Antibody variants against a DUF1653 protein

The target is a DUF1653 domain-containing protein from Spirochaetales.

Target sequence: MTKDHFLYLIEIQKPLEFSYNGKIYNMTYDKKENGELVIVFGKLYEGKRYDSVGQLLNTAKIENHFFKDMLDII

Starting antibody Fv, numbered sequentially along each of its heavy and light chains: VH: EVQLVQSGAEVKKPGASVKVSCKASGYTFTFYPIHWVRQAPGQGLEWIGGIFIEYIDTIYRRKFQGRVTMTADTSTSTVYMELSSLRSEDTAVYYCARVSHRGAEYWGQGTLVTVSS VL: DVQVTQSPSSLSASVGDRVTITCRSSQSLSPDNGLTTLSWYLHKPGKAPQLLIYEFSNRASGVPDRFSGSGSGTDFTLTISSLQPEDFATYYCMQGGFRSGTFGQGTKVEIK

Here is the predicted structure of the unmutated complex.
Amino acid sequence: MTKDHFLYLIEIQKPLEFSYNGKIYNMTYDKKENGELVIVFGKLYEGKRYDSVGQLLNTAKIENHFFKDMLDII
Amino acid sequence: EVQLVQSGAEVKKPGASVKVSCKASGYTFTFYPIHWVRQAPGQGLEWIGGIFIEYIDTIYRRKFQGRVTMTADTSTSTVYMELSSLRSEDTAVYYCARVSHRGAEYWGQGTLVTVSS
Amino acid sequence: DVQVTQSPSSLSASVGDRVTITCRSSQSLSPDNGLTTLSWYLHKPGKAPQLLIYEFSNRASGVPDRFSGSGSGTDFTLTISSLQPEDFATYYCMQGGFRSGTFGQGTKVEIK
């Protein structure tokens, strides 16, 4: 999917799930106590918490590839 | 190239409704939201709301909630904005715009809606 | 509701002047957020608005280098380093994203 489509899904907090090299990855959402968005992303049941969309896109990796460079697999 | 072409000018009486169309071309219609913005005479730009076509997800500024409806027809790549219970204050030029993470880069030509009191 | 306030409401300037327009949002904005951003538009009578700056400081395609955006938190600035004849227009900041939008009141830049 395009970056714009991906950002839209985050804005509406739509969960994502996809496969890469036989493993399932998912993206879900949580909130901080102040109501701010938290993104939970990684292998199914092994998700890491990201405090912002910027942190997710700048730091998240799948098998040593930046996730932001892999949006076309979703 | 991306283009947004709007329907022509409208003259309406108070209490009527108006439906303005915005036909998109040059991109995948369902991938980007369309926002609507207006400018009344002597006033600034005012955001009305938007529609994300793929999910028929609409959001309206609170001021317009209950009077505005946005719809899309994917077979013609056209978005519609309908504004009901028109008042003289609704006299404005209405614009559609395609929104991306780069903001509203592509705009329709505008549609003048005149509400005669 | 998010409030967005521009300053000044109008200004007079000469070709070649450095022009600074400020924008204040009631909602604190961060580049790291990635969803809600601040952008700047130019608007001339009889034309559609033109995007100048997106995501706080990025120039839109075809926008000259004399336009720059800066700021963080609640306070943002559009700077025109050397005003040109075609820059006399009304400028708007806008806070929003895919599902939101709020324009400032506008700043009219007039020839002195």
């Amino acid at each position: 999917m395009t970056k714009d489509h991906f950002l839209y899904l985050i804005e509406i907090q739509k969960p994502l799930e996809f496969s890469y090299n036989g493993k399932i990855y998912n993206m879900t959402y949580d909130k901080k106590e102040n109501g701010e968005l938290v993104i939970v992303f990684g292998k199914l049941y092994e998700g890491k918490r990201y405090d912002s969309v910027g942190q997710l896109l700048n730091t998240a990796k799948i098998e040593n590839h930046f996730f932001k460079d892999m949006l076309d697999i979703i | 190239e991306v283009q947004l072409v709007q329907s022509g000018a409208e003259v309406k009486k108070p209490g009527a409704s108006v439906k303005v169309s915005c036909k998109a071309s040059g991109y995948t219609f369902t991938f980007y939201p369309i926002h609507w913005v207006r400018q009344a005479p002597g006033q600034g730009l005012e955001w009305i709301g938007g529609i994300f076509i793929e999910y028929i997800d609409t959001i309206y500024r609170r001021k317009f909630q209950g009077r505005v409806t946005m719809t899309a027809d994917t077979s013609t790549s056209t978005v519609y904005m309908e504004l009901s219970s028109l008042r003289s204050e609704d006299t404005a030029v209405y614009y559609c715009a395609r929104v991306s993470h780069r903001g509203a880069e592509y705009w329709g030509q505008g549609t003048l809606v005149t509400v005669s009191s | 509701d998010v409030q967005v306030t521009q300053s000044p409401s109008s200004l007079s300037a000469s070709v070649g002047d450095r022009v600074t327009i400020t924008c204040r949002s009631s909602q604190s904005l961060s580049p790291d957020n990635g969803l809600t951003t601040l952008s700047w538009y130019l608007h001339k009578p009889g034309k559609a608005p033109q995007l100048l700056i997106y995501e706080f400081s990025n120039r839109a395609s075809g926008v000259p280098d004399r336009f720059s955006g800066s700021g963080s938190g609640t306070d943002f600035t559009l700077t025109i380093s050397s005003l040109q004849p075609e820059d006399f227009a009304t400028y708007y900041c806008m806070q929003g994203g895919f599902r939101s939008g709020t324009f400032g009141q506008g700043t009219k830049v007039e020839i002195k």

All structures and binding effects here are computed, not measured.

Problem. The starting design is our first template. Heavy Y32 rests on target D4, which heavy S100 grazes, and heavy F52 on target Y8. Light F98 lies against target D4, L7 and Y8, its backbone hydrogen-bonding to E11. Is the mutant heavy Y32N/F52Y/S100K with light F98Y a weaker or stronger predicted partner?

Solution. Apparently neither, so the template stays. Light Y98 hydrogen-bonds to target D4 instead of E11, and heavy Y52 also reaches target H5. Heavy N32 and H101 give up contact with D4, so gains and losses may cancel.

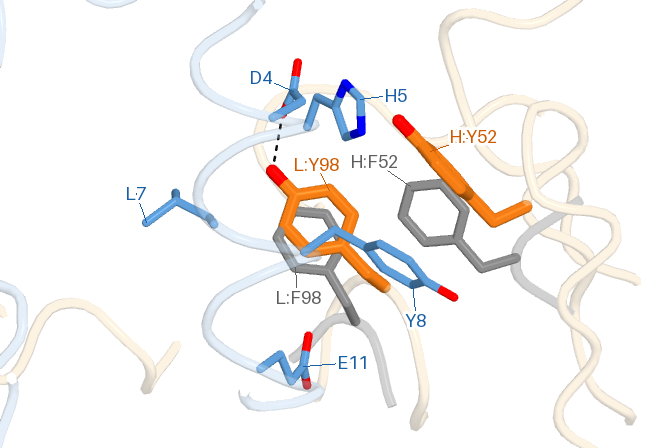
Light F98Y and heavy F52Y, with old side chains gray, new ones orange, and target residues including D4, H5 and Y8 blue. These views use one predicted model apiece and draw its polar contacts as dashes; only those that persist from model to model count as bonds in the text.

Problem. Heavy F52 touches target Y8, and heavy H101 hydrogen-bonds to target D4. The light D32 backbone bonds to target S52 and G54, while light L35 meets target I10, E11 and V53. If we introduce heavy F52V/H101E and light D32L/L35I, should we expect improvement?

Solution. No, expect a decline. No reliable complex emerges, though a glutamate beside acidic target D4 could be repelled.

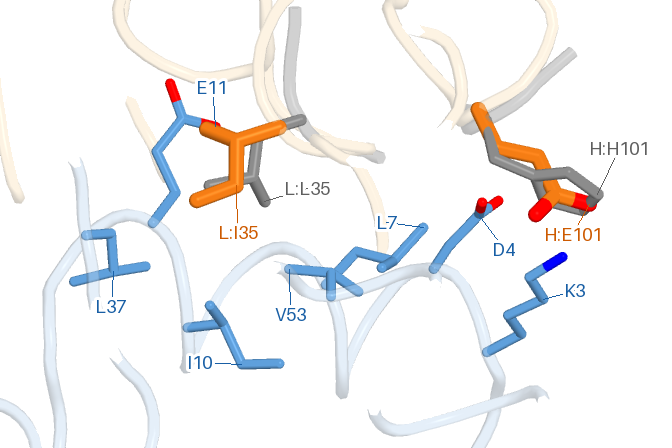
Light L35I and heavy H101E near target D4, I10, E11 and V53.

Problem. Light G97 skims target E11, and light D32, L35 and F98 make the contacts above. Does light D32G/L35I/G97P/F98L compromise predicted binding?

Solution. Yes, it does. The mutant's placement is uncertain; proline might distort its loop, but no swap can be singled out.

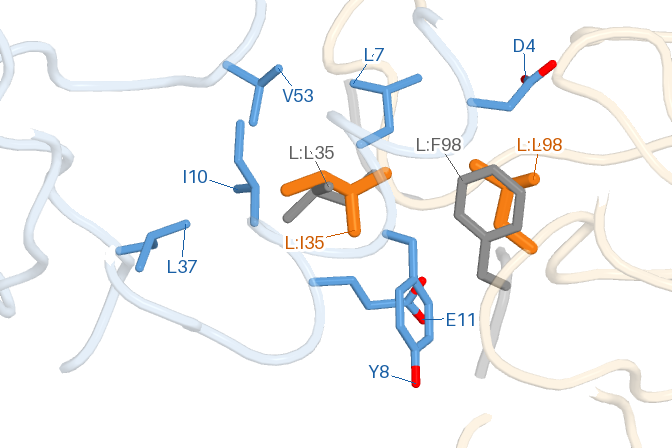
Light L35I/F98L near target L7, Y8, I10 and V53.

Problem. Heavy Y55 leans on target Y8 and L9. Does heavy Y55E weaken or strengthen modelled binding?

Solution. It weakens it. There is no dependable structure, but these largely nonpolar neighbors probably suit an aromatic ring better than a charge.

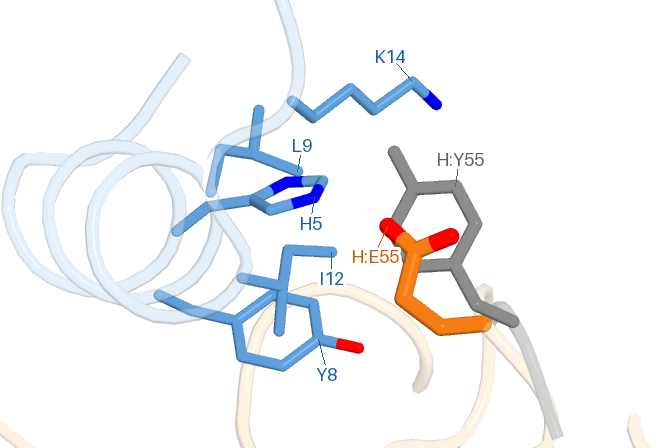
Heavy Y55E beside target H5, Y8 and L9.

Problem. Heavy F52 and light R99 both touch target Y8, and the arginine also meets target E11 and I12. Is heavy F52W with light R99W predicted to bind more tightly or loosely than the template?

Solution. More loosely. The bulky tryptophans may crowd the target helix, although their contacts are unresolved.

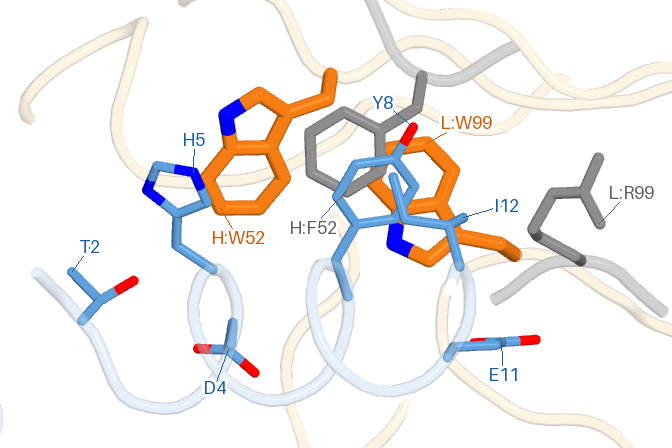
Light R99W and heavy F52W around target Y8, E11 and I12.

Problem. Heavy F52 sits on target Y8, and light G97 hardly reaches target E11. Is heavy F52L with light G97H a weaker or stronger predicted partner?

Solution. Weaker, it appears. The model settles on no clear arrangement; histidine may be too large for the glycine's place.

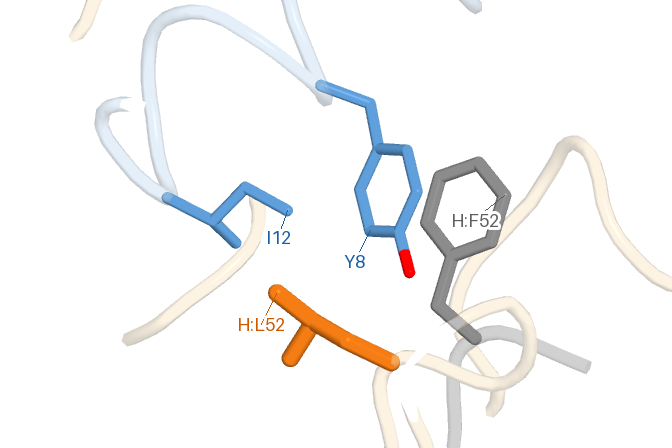
Heavy F52L beside target Y8 and I12.

Problem. Light G97 has no side chain to offer nearby target E11. If we introduce light G97S, should we expect improvement?

Solution. Yes, a large improvement is expected, and this mutant becomes the template. Light S97 hydrogen-bonds to target E11, while heavy E54 gains contact with target H5 and heavy H101 with target K3. A small hydroxyl probably satisfies the carboxylate without crowding it.

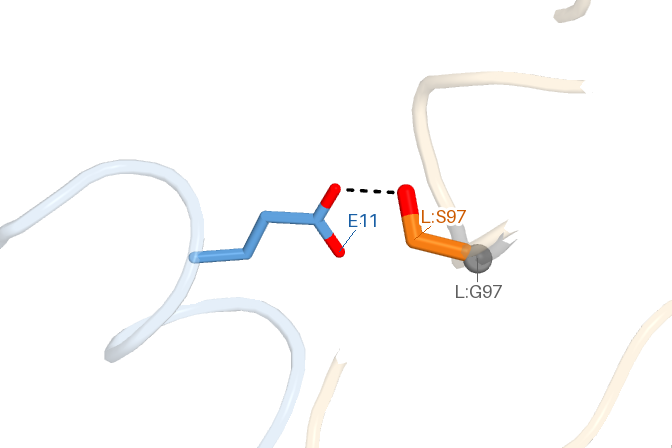
Light G97S beside target E11.

Problem. Heavy D57 hydrogen-bonds to target Y8, and light F98 covers target D4, L7 and Y8. Does heavy D57T with light F98W compromise predicted binding?

Solution. Yes, severely. Without a trustworthy structure, a lost bond to Y8 and an oversized ring are only possible causes.

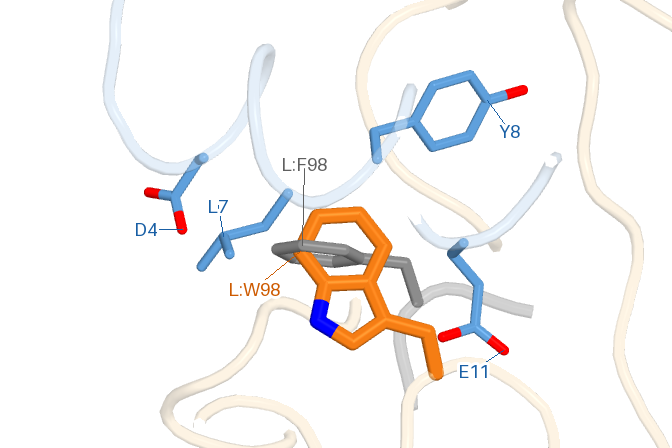
Light F98W among target D4, L7, Y8 and E11.

Problem. Heavy D57 bonds to target Y8, while heavy H101 touches target K3 and bonds to D4. Does heavy D57E/H101Y weaken or strengthen computed binding?

Solution. It weakens it greatly. The new contacts are unknown, but longer side chains could misalign those hydrogen bonds.

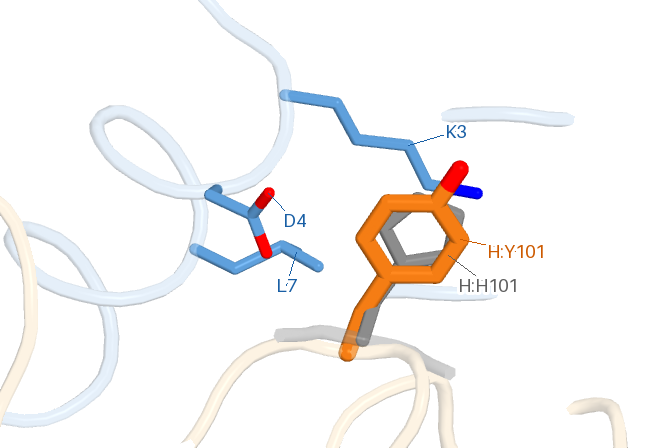
Heavy H101Y near target K3, D4 and L7.

Problem. Heavy F52 now meets target H5 and Y8, and heavy S100 grazes target D4. Light L35 lies against target L7, I10, E11 and V53, and light S97 bonds to E11. Is heavy F52I/S100R with light L35E/S97Q a tighter or looser predicted binder?

Solution. Much looser, with no settled binding geometry. Placing a charge in a mostly hydrophobic patch and losing the serine's bond are both plausible costs.

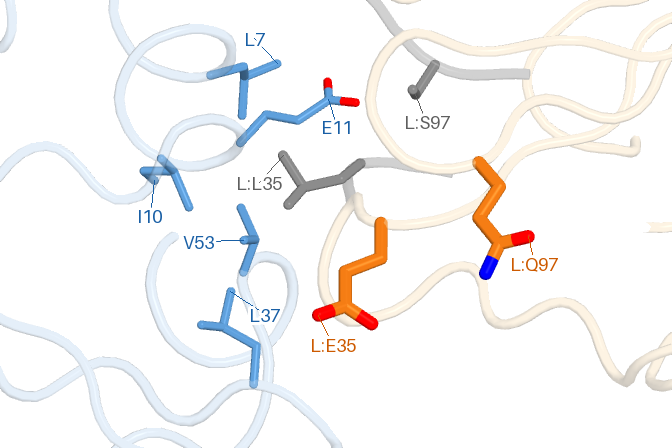
Light L35E/S97Q, overlaid on the template's pose, near target L7, I10, E11 and V53.

Problem. Light R99 stretches along target Y8, E11 and I12. Is light R99M a weaker or stronger predicted partner?

Solution. Weaker, it appears. Methionine keeps Y8 and E11, including a backbone bond to the latter, but loses I12, and heavy E54 leaves target H5. Arginine's reach, and perhaps its charge near E11, seems useful.

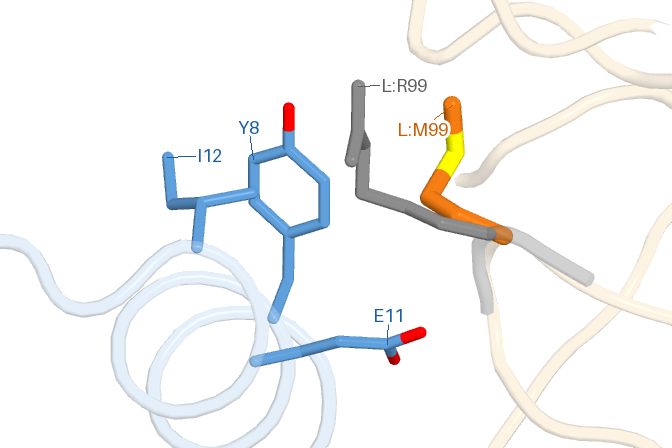
Light R99M against target Y8, E11 and I12.

Problem. Heavy D57 and H101 hydrogen-bond to target Y8 and D4 respectively, light D32 to target S52 and G54, and light S97 to target E11. Should we expect improvement from heavy D57N/H101Y with light D32N/S97R?

Solution. No, expect a steep decline. The complex is too uncertain to show why, though several hydrogen bonds are at risk together.

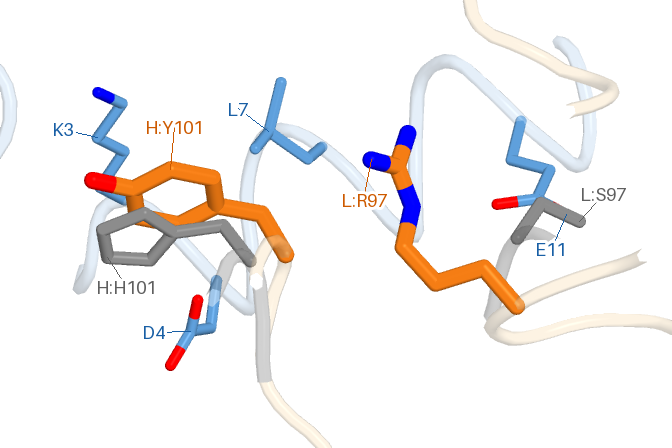
Heavy H101Y and light S97R near target K3, D4, L7 and E11.

Problem. Heavy F31 rests on target T2, and heavy Y32 on target D4. Does heavy F31D/Y32I compromise predicted binding?

Solution. No, it is an improvement, and both swaps join the template. Heavy D31 only brushes target T2, D4 and H5, while heavy I32 stays against D4. Heavy H101 gains target L7, and light L35 loses target I10. These shifts do not clearly explain the gain.

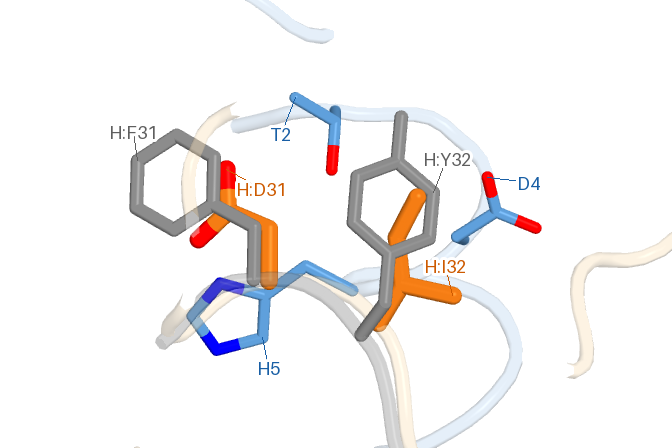
Heavy F31D/Y32I beside target T2, D4 and H5.

Problem. Heavy F52 touches target H5 and Y8, whereas heavy I56 has no lasting contact. Light G34 skims target V53 and G54, and light F98 meets target D4, L7, Y8 and E11. Does heavy F52S/I56D with light G34L/F98L weaken or strengthen modelled binding?

Solution. It strengthens it, and all four swaps enter the template. Light L34 settles against V53 and G54, light L98 keeps D4, L7 and Y8, heavy S52 keeps Y8, and heavy D56 remains unengaged. Heavy D31 gains hydrogen bonds to target H5, and heavy Y55 shifts its bond to that residue's backbone, though light N33 loses its bond to V53. Added hydrophobic contact from light L34 may help, but the credit belongs to the set.

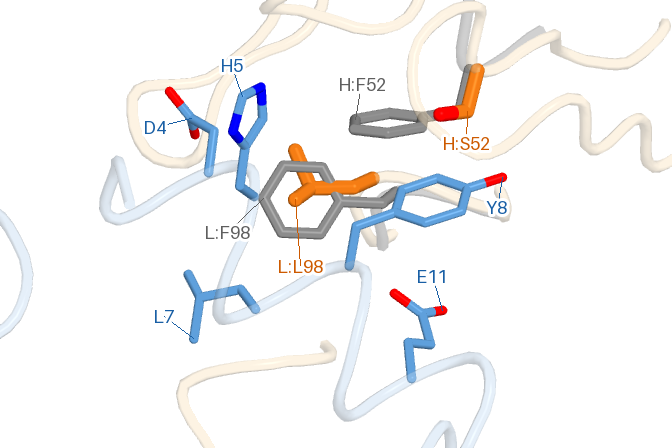
Light F98L and heavy F52S around target D4, H5, L7 and Y8.

Problem. Light D32 bonds to target S52 and G54 through its backbone, and now to S52 through its side chain too. Is light D32L a tighter or looser predicted binder?

Solution. Neither; computed affinity roughly matches the template, which stays. Leucine keeps the backbone bonds and trades the side-chain bond for contact with G54, suggesting that the backbone matters most here.

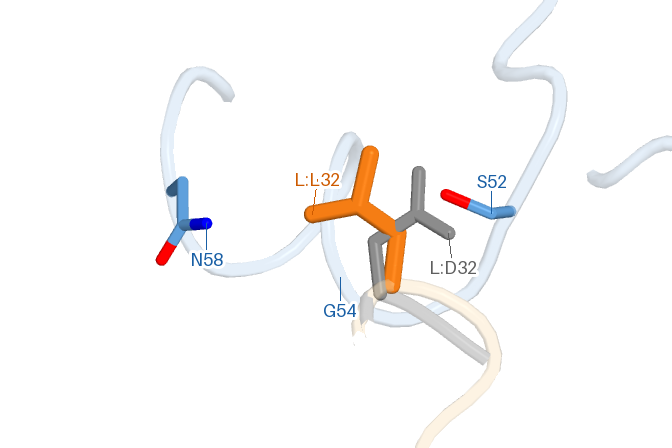
Light D32L beside target S52, G54 and N58.

Problem. Heavy P33 presses on target Y8, and light R99 on target Y8, E11 and I12. Is heavy P33A with light R99T a weaker or stronger predicted partner?

Solution. Far weaker, it appears. Heavy A33 makes no stable contact, and light T99 bonds to E11 but misses I12. Heavy D31 and Y55 also lose their bonds to target H5. The smaller side chains probably leave the helix less well supported.

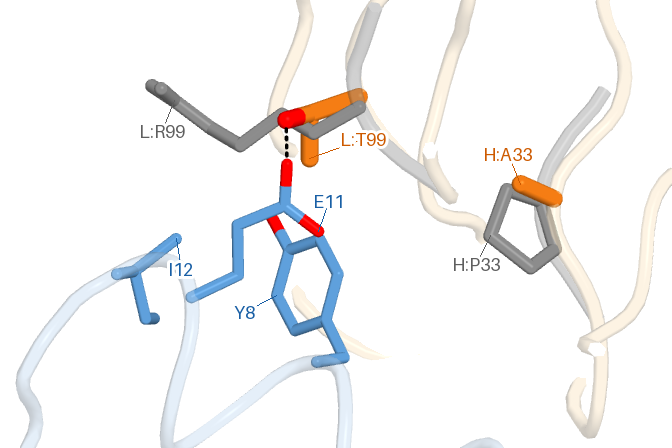
Light R99T and heavy P33A near target Y8, E11 and I12.

Problem. Light L34 covers target V53 and G54, and light R99 still spans target Y8, E11 and I12. If we introduce light L34V/R99E, should we expect improvement?

Solution. No, expect a large decline. No convincing complex is modelled, but reversing the charge beside target E11 is a likely cost, and the shorter valine may add to it.

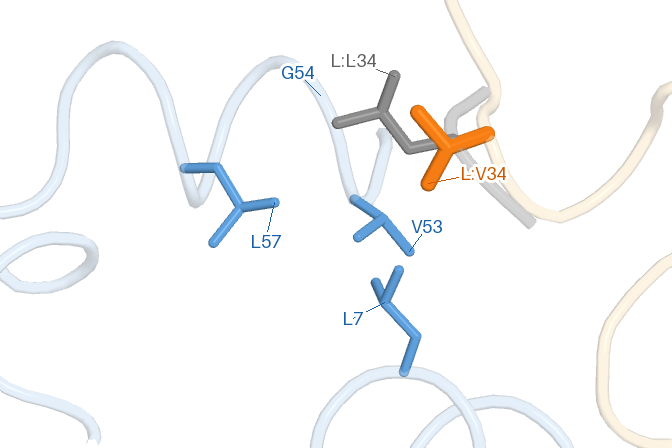
Light L34V near target L7, V53, G54 and L57.

The best design carries heavy F31D/Y32I/F52S/I56D and light G34L/G97S/F98L. It has a confidently modelled interface and is predicted to bind far better than the start.

Final sequence: VH: EVQLVQSGAEVKKPGASVKVSCKASGYTFTDIPIHWVRQAPGQGLEWIGGISIEYDDTIYRRKFQGRVTMTADTSTSTVYMELSSLRSEDTAVYYCARVSHRGAEYWGQGTLVTVSS VL: DVQVTQSPSSLSASVGDRVTITCRSSQSLSPDNLLTTLSWYLHKPGKAPQLLIYEFSNRASGVPDRFSGSGSGTDFTLTISSLQPEDFATYYCMQGSLRSGTFGQGTKVEIK

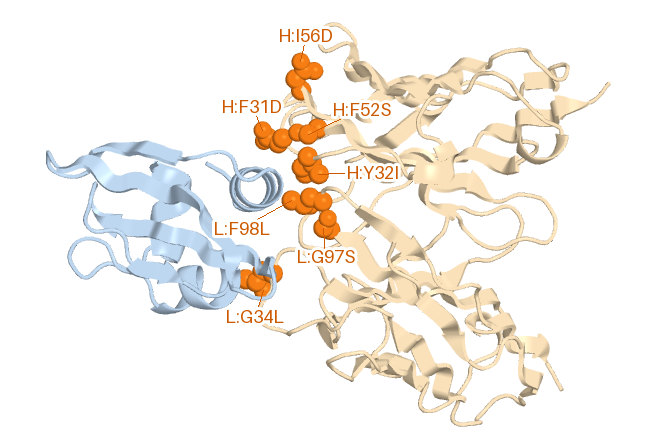
The whole final complex, with the target pale blue, the binder pale orange and side chains that differ from the start as orange spheres.

The predictions favor a binder that surrounds Y8 on the target helix, with an aromatic ring at heavy 55, a long arginine at light 99, proline at heavy 33 and a hydrogen-bonding aspartate at heavy 57. Only the first two are supported by single swaps. Heavy 52 and light 98 need not be aromatic, since serine and leucine serve in the final combination.

Along the same helix, they favor well-fitted polar partners: above all serine at light 97 for target E11, along with histidine at heavy 101 for target D4 and aspartate at heavy 31 for target H5. Leucines at light 34 and 35 cover the hydrophobic patch around target V53, while light 32 works through its backbone and accepts aspartate or leucine.

They disfavor glutamate at heavy 55 and shorter side chains at light 99. Combined swaps also suggest, less firmly, avoiding acids at heavy 101, light 35 and light 99, and bulk at light 97.